The target is superoxide dismutase [Cu-Zn] from Betaproteobacteria.

Target sequence: MRHAFLLTGLAALTACAMMPQATQTAQATLLPTSGQTATGKVGLRQSGDTLLLDVTLTGLTPGQHGFHVHEKGDCSAPDASSAGAHFNPGNHAHGGPETAARHAGDLGNVVAGADGRVSTSVRISGVRLDALRGRALIVHAGPDDLKSQPAGDAGARIACGVIN

Starting minibinder sequence: MKKRYYFVVRASNGQIVKSYPSSLSLKKVIKKLKKKYKVNFKVEGDTAISDDPKYKFRIFLLTEEQLEEIQ

Predicted structure:
Amino acid sequence: MRHAFLLTGLAALTACAMMPQATQTAQATLLPTSGQTATGKVGLRQSGDTLLLDVTLTGLTPGQHGFHVHEKGDCSAPDASSAGAHFNPGNHAHGGPETAARHAGDLGNVVAGADGRVSTSVRISGVRLDALRGRALIVHAGPDDLKSQPAGDAGARIACGVIN
Amino acid sequence: MKKRYYFVVRASNGQIVKSYPSSLSLKKVIKKLKKKYKVNFKVEGDTAISDDPKYKFRIFLLTEEQLEEIQ
Repeated sequence: MRHAFLLTGLAALTACAMMPQATQTAQATLLPTSGQTATGKVGLRQSGDTLLLDVTLTGLTPGQHGFHVHEKGDCSAPDASSAGAHFNPGNHAHGGPETAARHAGDLGNVVAGADGRVSTSVRISGVRLDALRGRALIVHAGPDDLKSQPAGDAGARIACGVIN
Repeated sequence: MKKRYYFVVRASNGQIVKSYPSSLSLKKVIKKLKKKYKVNFKVEGDTAISDDPKYKFRIFLLTEEQLEEIQ
């Protein structure tokens, strides 16, 4: 019996059988809902227990805009109503991203400068990238107040993209 | 400075399937989509809808800069 399995299992194979953890990424292309101008992209990357979102947006009014994951990866309705409610597998109330018992999709706000642009990173704990893949990322017209139910009173959905 | 525009075609799954320079008319874009997917489209606002539910596209008019930023 040749020992080719023992060599592959011992020397070279211990590393080759493992999936690289650093390659877990996704992205969403956010395009405006009907009558809106907000456009951009979000890169998502899993790094250990932390989800990092790199957000680049243009065409927003200056100030805070609610930033949420919605349950259905369907941006086909002109107002993005097809995306459904916030992604909430834990059946929690709406909250801020620092609140442990919140919707998994509660990512807080992104802030547009005077030029209507967002360029920022968002760190989220307790939410896995694989749970978000295939769902919708949505930017809202107004600020998420981080407490009003069910959606932080953030107003209309102004941009939508599917996480793939 | 002159802005260049593109028709950007997005499927319901959120993927951009094609872009066309705006030197084409929207009619020509719809005709190209009809030939590509072999279905007829009805246009309602910014949406091209066919009898086959997997061929429902939103059509966006983006500047070249916007298109580059989302790639």

All structures, and all judgments of whether a mutation strengthens, weakens or preserves binding, are computed rather than measured.

## Round 1: N13T

Carrying N13T, the design is predicted to be a weaker binder than the starting sequence, which remains the reference, the best design so far. Asn13 lies in a binder loop and hydrogen bonds through its backbone to target Asn164. Threonine has the same backbone groups, so this contact does not explain why the mutant cannot be placed reliably on the target.

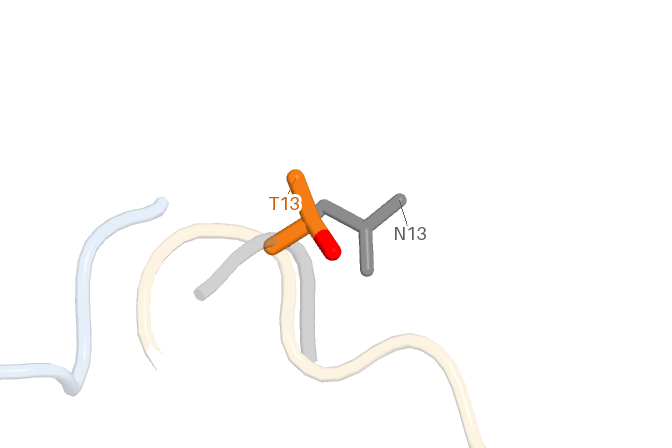
N13T, with the old side chain in gray and the new in orange; target residues, blue in close-ups, are too distant to appear here. Each close-up shows one of several predicted models, with close polar atoms joined by dashes; a bond that most other predictions lack is treated as absent in the text.

## Round 2: V9R

Given V9R, the binder is expected to bind much worse. Val9, in its first strand, has no consistent contact with the target, and the mutant has no well-defined binding mode. Exchanging a strand-favoring hydrophobic residue for a long, charged one may disturb the binder's own structure.

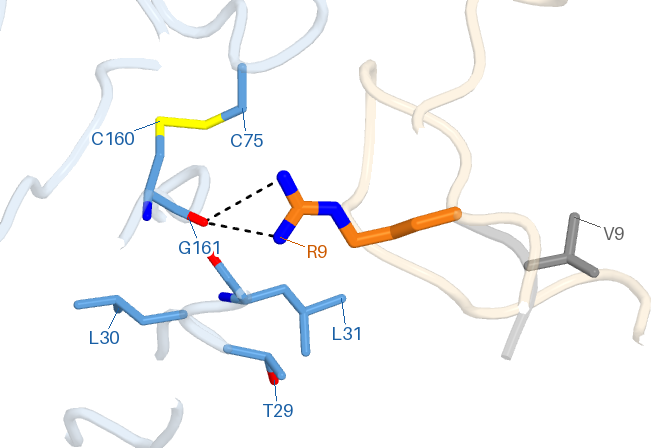
V9R beside target Thr29, Leu31, Cys75 and Cys160.

## Round 3: G14V, R58V and L62I

For G14V, R58V and L62I together, the computed verdict is strongly unfavorable. In the reference, Arg58 of the binder's fifth strand hydrogen bonds to the backbone of target Pro32 and rests against Ser76. Binder Gly14, in a loop, only grazes target Val162, as fifth-strand Leu62 does target Leu31 and Thr39. No dependable complex emerges for the mutant. Valine cannot replace the arginine's hydrogen bond, but any of the mutations could be responsible.

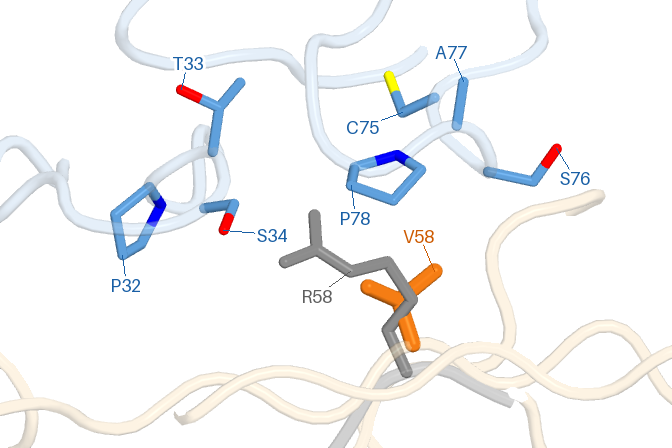
R58V near target Pro32 to Ser34 and Cys75 to Pro78.

## Round 4: F60D

Predicted affinity falls sharply following F60D. Phe60, on the binder's fifth strand, lies against target Leu31 and Pro32, whereas the aspartate mutant finds no convincing position. Burying a carboxylate against these nonpolar residues would strip away its water and offer no polar partner, a likely reason for the loss.

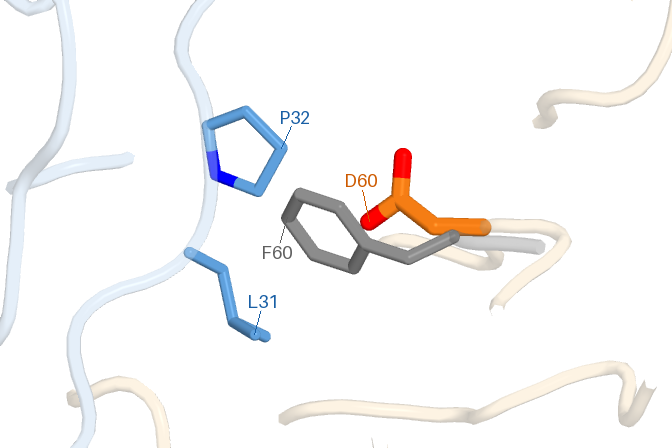
F60D with target Leu31 and Pro32, the variant superimposed on the earlier design's pose.

## Round 5: R10W

With R10W, the design is modelled as a far weaker binder than the reference. Arg10 reaches from the binder's first strand to hydrogen bond with the target backbone at Thr29 and Cys160, and also touches Leu31. The mutant's placement is uncertain. A rigid indole with a single donor probably cannot bridge backbone groups as the flexible arginine does.

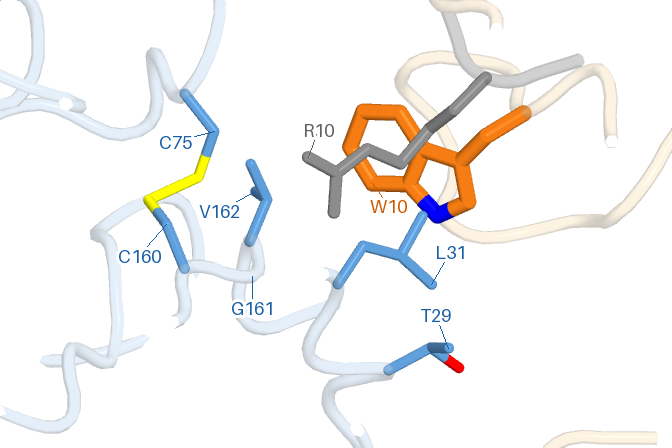
R10W among target Thr29, Leu31, Cys75 and Cys160.

## Round 6: E69F

If the binder is given E69F, it is predicted to bind better. Glu69, in its second helix, forms a salt bridge with target Arg117. Phenylalanine keeps contact with that arginine and also covers target Thr56, Leu57 and Thr58. Exposed salt bridges often contribute little, and a ring lying across this strand surface plausibly offers more.

Elsewhere, binder Glu65 takes over the salt bridge, and Gln66 hydrogen bonds to the backbone of target Thr37. Binder Arg10 exchanges its bond to target Cys160 for one to the Cys75 backbone, while binder Lys56 and Arg58 leave target Ser76. The E69F design becomes the reference.

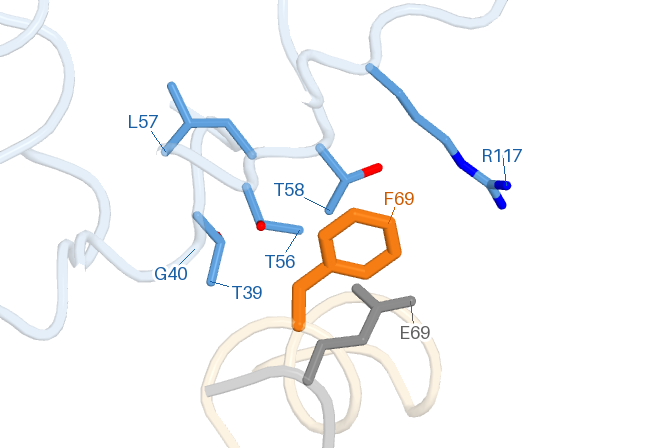
E69F with target Thr56, Leu57, Thr58 and Arg117.

## Round 7: V9R

For V9R on the new reference, the predicted verdict is unfavorable. Unlike valine, binder Arg9 engages the target, hydrogen bonding to the Cys75 backbone, and binder Arg58 gains contact with target Thr33. However, binder Arg10 loses its own bond to Cys75 and its contact with target Leu31. The new arginine appears to displace its neighbor, so a new bond need not be a net gain.

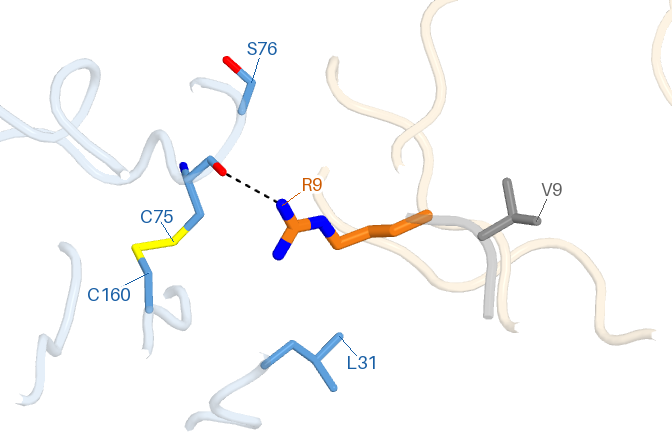
V9R near target Leu31, Cys75, Ser76 and Cys160, the old binder superimposed on the new pose.

## Round 8: N13T

Computed affinity is roughly maintained following N13T. Binder Asn13 now only brushes target Val162 and Asn164, and Thr13 restores the backbone hydrogen bond to Asn164. Binder Val9 and Ile49 gain contacts with target Leu31 and Ser76, respectively, but Arg10 releases target Leu31 and Cys75. These changes may cancel, and the mutation is not kept. Comparison with round 1 shows how an outcome can depend on the surrounding sequence.

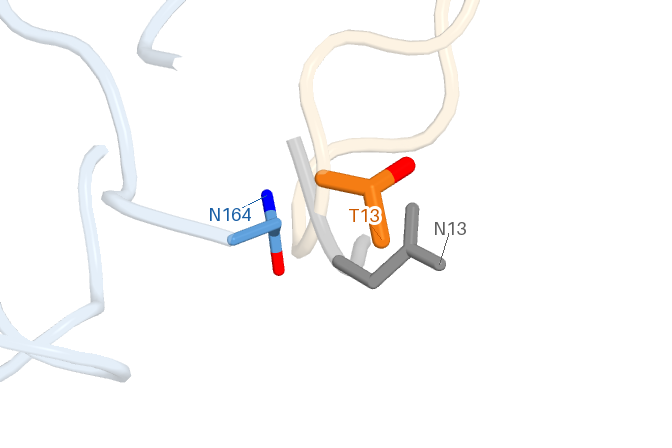
N13T beside target Asn164.

## Round 9: R10M, G14Q and E65F

Carrying R10M, G14Q and E65F, the design is expected to be a far weaker binder. Methionine cannot reproduce the bond from binder Arg10 to target Cys75. Phenylalanine cannot replace the hydrogen bond and salt bridge from binder Glu65 to target Thr58 and Arg117. Glutamine adds bulk where binder Gly14 skims target Val162. The mutant has no reliable bound arrangement, and these possible costs cannot be separated.

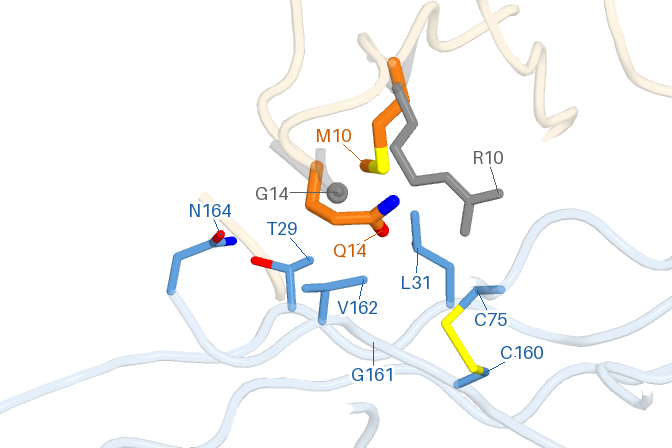
R10M and G14Q with target Leu31, Cys75, Val162 and Asn164.

## Round 10: R10E, R58K and F69E

Given R10E, R58K and F69E, the binder is predicted to bind much worse. Its Glu10 loses the arginine's hold on target Leu31 and Cys75, and its Lys58 stays at the fringe of the target loop from Cys75 to Pro78. Binder Glu69 recovers the salt bridge with target Arg117 while still touching Thr56 to Thr58. New contacts from binder Val9 to target Leu31, and from binder Ala11 to target Cys75 and Ser76, do not compensate. Reversing E69F probably contributes, though its share is unknown.

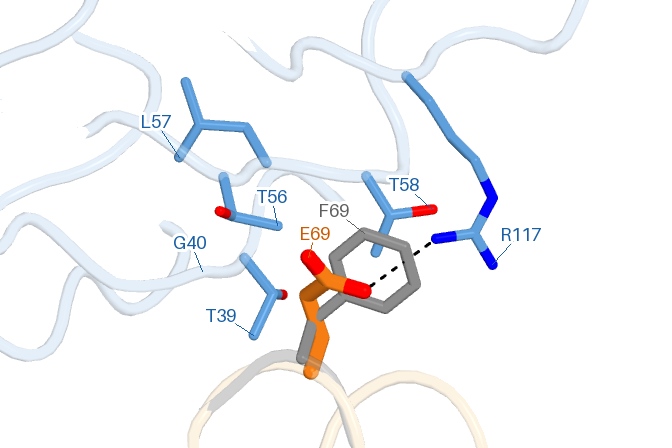
F69E facing target Thr56, Leu57, Thr58 and Arg117.

## Round 11: E65R

For E65R, the modelled verdict is strongly unfavorable. Glu65, in the binder's second helix, pairs with target Arg117 and hydrogen bonds to Thr58, while the mutant yields no trustworthy complex. The reversal would bring like charges together, making repulsion a reasonable explanation.

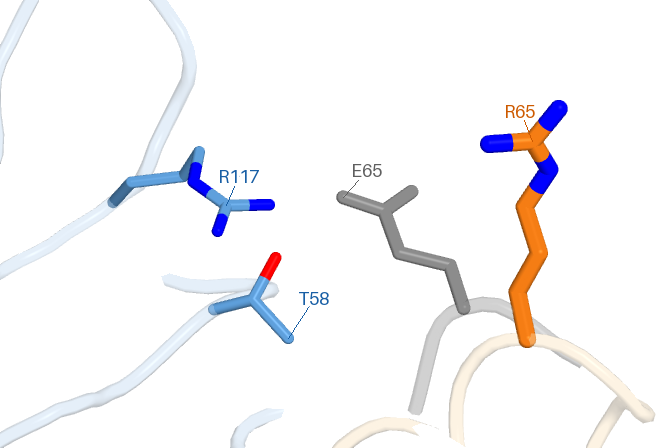
E65R with target Thr58 and Arg117.

## Round 12: T47S

Predicted affinity increases following T47S. Neither threonine nor serine at this position in the binder's fourth strand touches the target consistently, so the contacts do not explain why removing a methyl group helps. The reference now carries T47S and E69F.

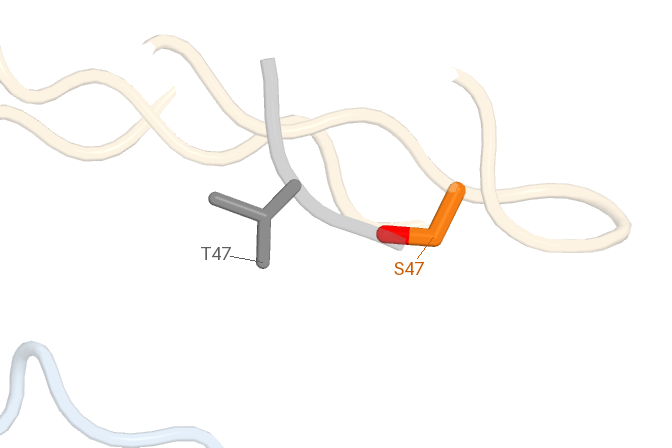
T47S, the old binder superimposed on the new pose, with no target residue near enough to show.

## Round 13: A11I, R58Q and F60V

With A11I, R58Q and F60V, the design is predicted to be a far stronger binder than the reference. In the binder's first strand, Ile11 reaches target Cys75 and Val162, where alanine has no lasting contact. Binder Arg58 only skirts target Pro32 to Ser34 and Pro78, but Gln58 settles against target Leu31 and Cys75 and hydrogen bonds to the Cys160 backbone. Binder Val60 preserves the nonpolar contact with target Leu31 and Pro32.

The binder also shifts. Its Phe7 meets target Leu31, its Ile16 meets target Val162, and its Gly14 replaces Asn13 in bonding to target Asn164. Binder Arg10 leaves target Leu31, and Glu65 loses its bond to target Thr58. A closer hydrophobic fit plausibly underlies the gain, but the credit belongs to the set, and all three mutations enter the reference.

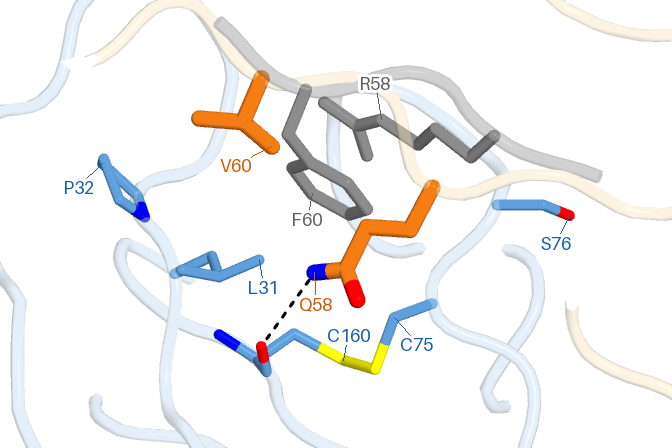
R58Q and F60V with target Leu31, Pro32, Cys75 and Cys160, the old binder superimposed on the new pose.

## Round 14: I11Y

If the binder receives I11Y, it is expected to bind much worse. Tyrosine loses the isoleucine's contacts with target Cys75 and Val162, and binder Phe7, Gly14 and Ile16 lose those just gained. Binder Asn13 bonds to target Asn164 again, and Ile49 touches target Ser76. The site seems to suit a branched aliphatic group better than a long ring with a polar tip.

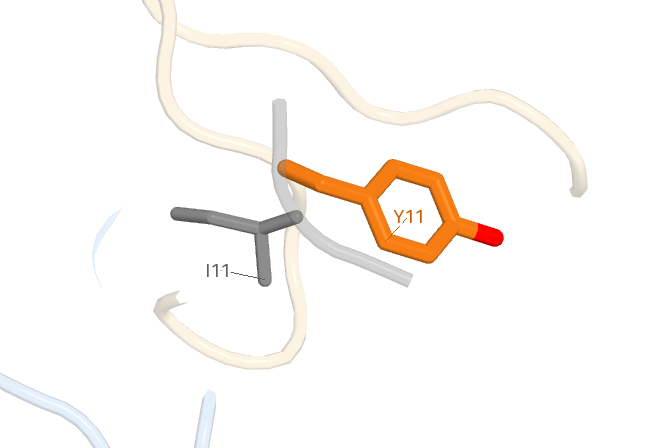
I11Y, the old binder superimposed on the new pose, with no target residue within drawing distance.

## Round 15: Q58K

For Q58K, the computed verdict is strongly unfavorable. Binder Lys58 hydrogen bonds to the backbone of target Cys75, but gives up the glutamine's bond to Cys160 and its fit against Leu31 and Cys75. Despite new contacts elsewhere, binder Ile11 and Ile16 leave target Val162, and Ile16 loses a backbone bond to target Asn164. A longer, charged side chain apparently fits poorly in the neutral amide's place.

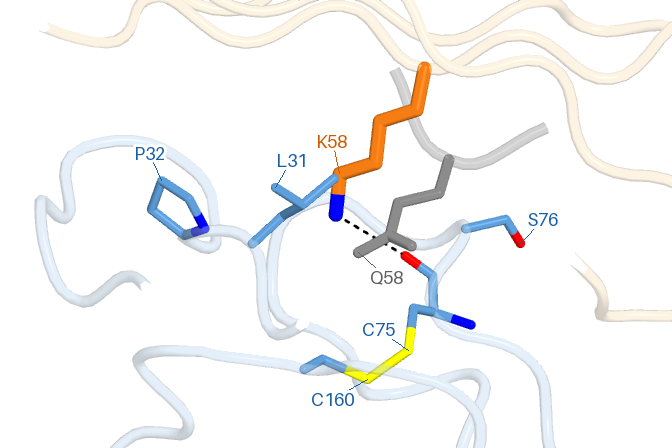
Q58K among target Leu31, Cys75, Ser76 and Cys160.

## Round 16: I70V

Modelled affinity drops steeply following I70V. Both residues, in the binder's second helix, sit against target Thr29 and Gly40, so the local contacts do not explain the loss. Farther away, binder Ile11 and Ile16 again release target Val162, and Ile16 trades its bond to target Asn164 for contact with Thr29. Removing a single carbon may alter how the binder seats.

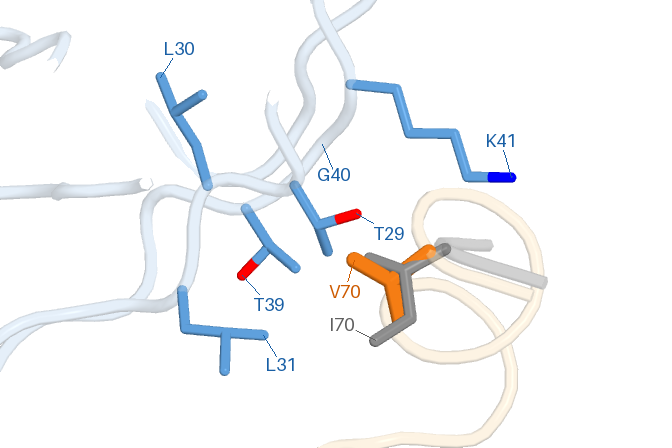
I70V beside target Thr29, Thr39, Gly40 and Lys41.

## Round 17: Q58N

Carrying Q58N, the design is predicted to be a far weaker binder. Asparagine keeps the amide but is one methylene shorter, and it touches target Ser76 instead of Leu31, Cys75 and Cys160. The binder shifts: its Arg10 takes up target Leu31 and Cys160, while its Phe7, Ile11 and Gly14 lose contacts. Together with Q58K, this suggests that position 58 needs both the reach and the chemistry of glutamine.

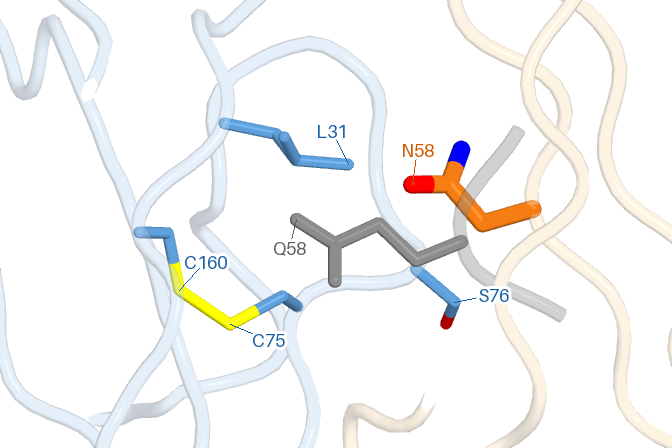
Q58N with target Leu31, Cys75, Ser76 and Cys160.

## Round 18: Q15T

Given Q15T, the binder is expected to bind much worse. Gln15, in its second strand, only brushes target Gly134 and Asn164, and threonine makes no persistent contact. The binder moves again, with Arg10 returning to target Thr29, Leu31 and Cys160 as binder Phe7, Ile11 and Gly14 lose contacts. The glutamine's light touch hardly explains so large an effect; branching near the backbone may reshape this segment.

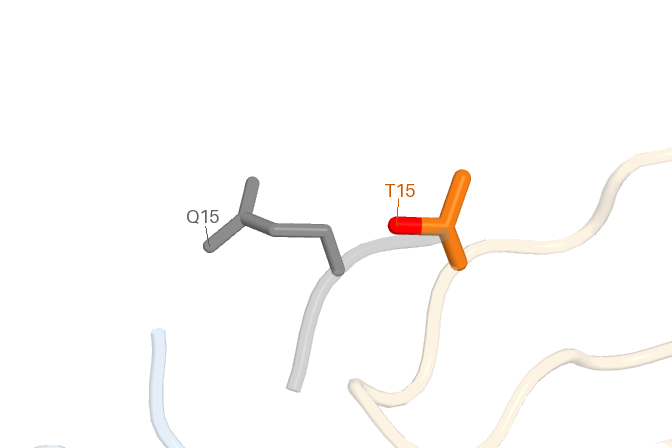
Q15T, the old binder superimposed on the new pose, with no target residue close enough to appear.

## What the target favors

The best design overall is that of round 13, which carries A11I, T47S, R58Q, F60V and E69F. Its interface is modelled with confidence, and it is predicted to bind far better than the start.

Final sequence: MKKRYYFVVRISNGQIVKSYPSSLSLKKVIKKLKKKYKVNFKVEGDSAISDDPKYKFQIVLLTEEQLEFIQ

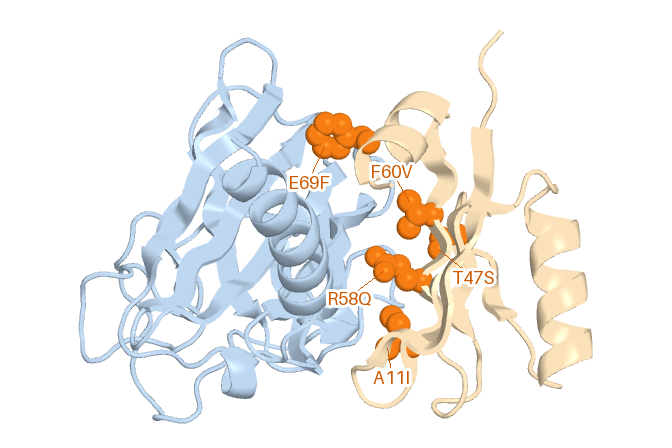
The final complex, with the target in pale blue, the binder in pale orange and side chains that differ from the start as orange spheres.

The predictions favor nonpolar cover for target Leu31, Pro32, Cys75 and Val162, supplied by binder Phe7, Ile11, Ile16, Val60 and Leu62. Within this patch they favor glutamine at binder position 58, long enough to bond to the backbone of target Cys160. Alongside it, the backbones of binder Gly14 and Ile16 hold target Asn164.

On the binder's second helix, they favor an aromatic ring at 69 over target Thr56 to Thr58 and isoleucine at 70 against target Thr29 and Gly40, with binder Gln66 bonding to target Thr37 and Thr39. Binder Glu44, Ser47 and Ile49 meet target Pro78, and binder Lys56 forms a salt bridge with target Asp74.

The predictions disfavor aspartate at binder position 60, arginine at 9 or 65, tyrosine at 11, lysine or asparagine at 58 and, in the starting design, tryptophan at 10. Even mild mutations such as I70V and Q15T are best avoided: like the other mutations of the final design, they pull binder Ile11 away from target Val162 and greatly weaken predicted binding.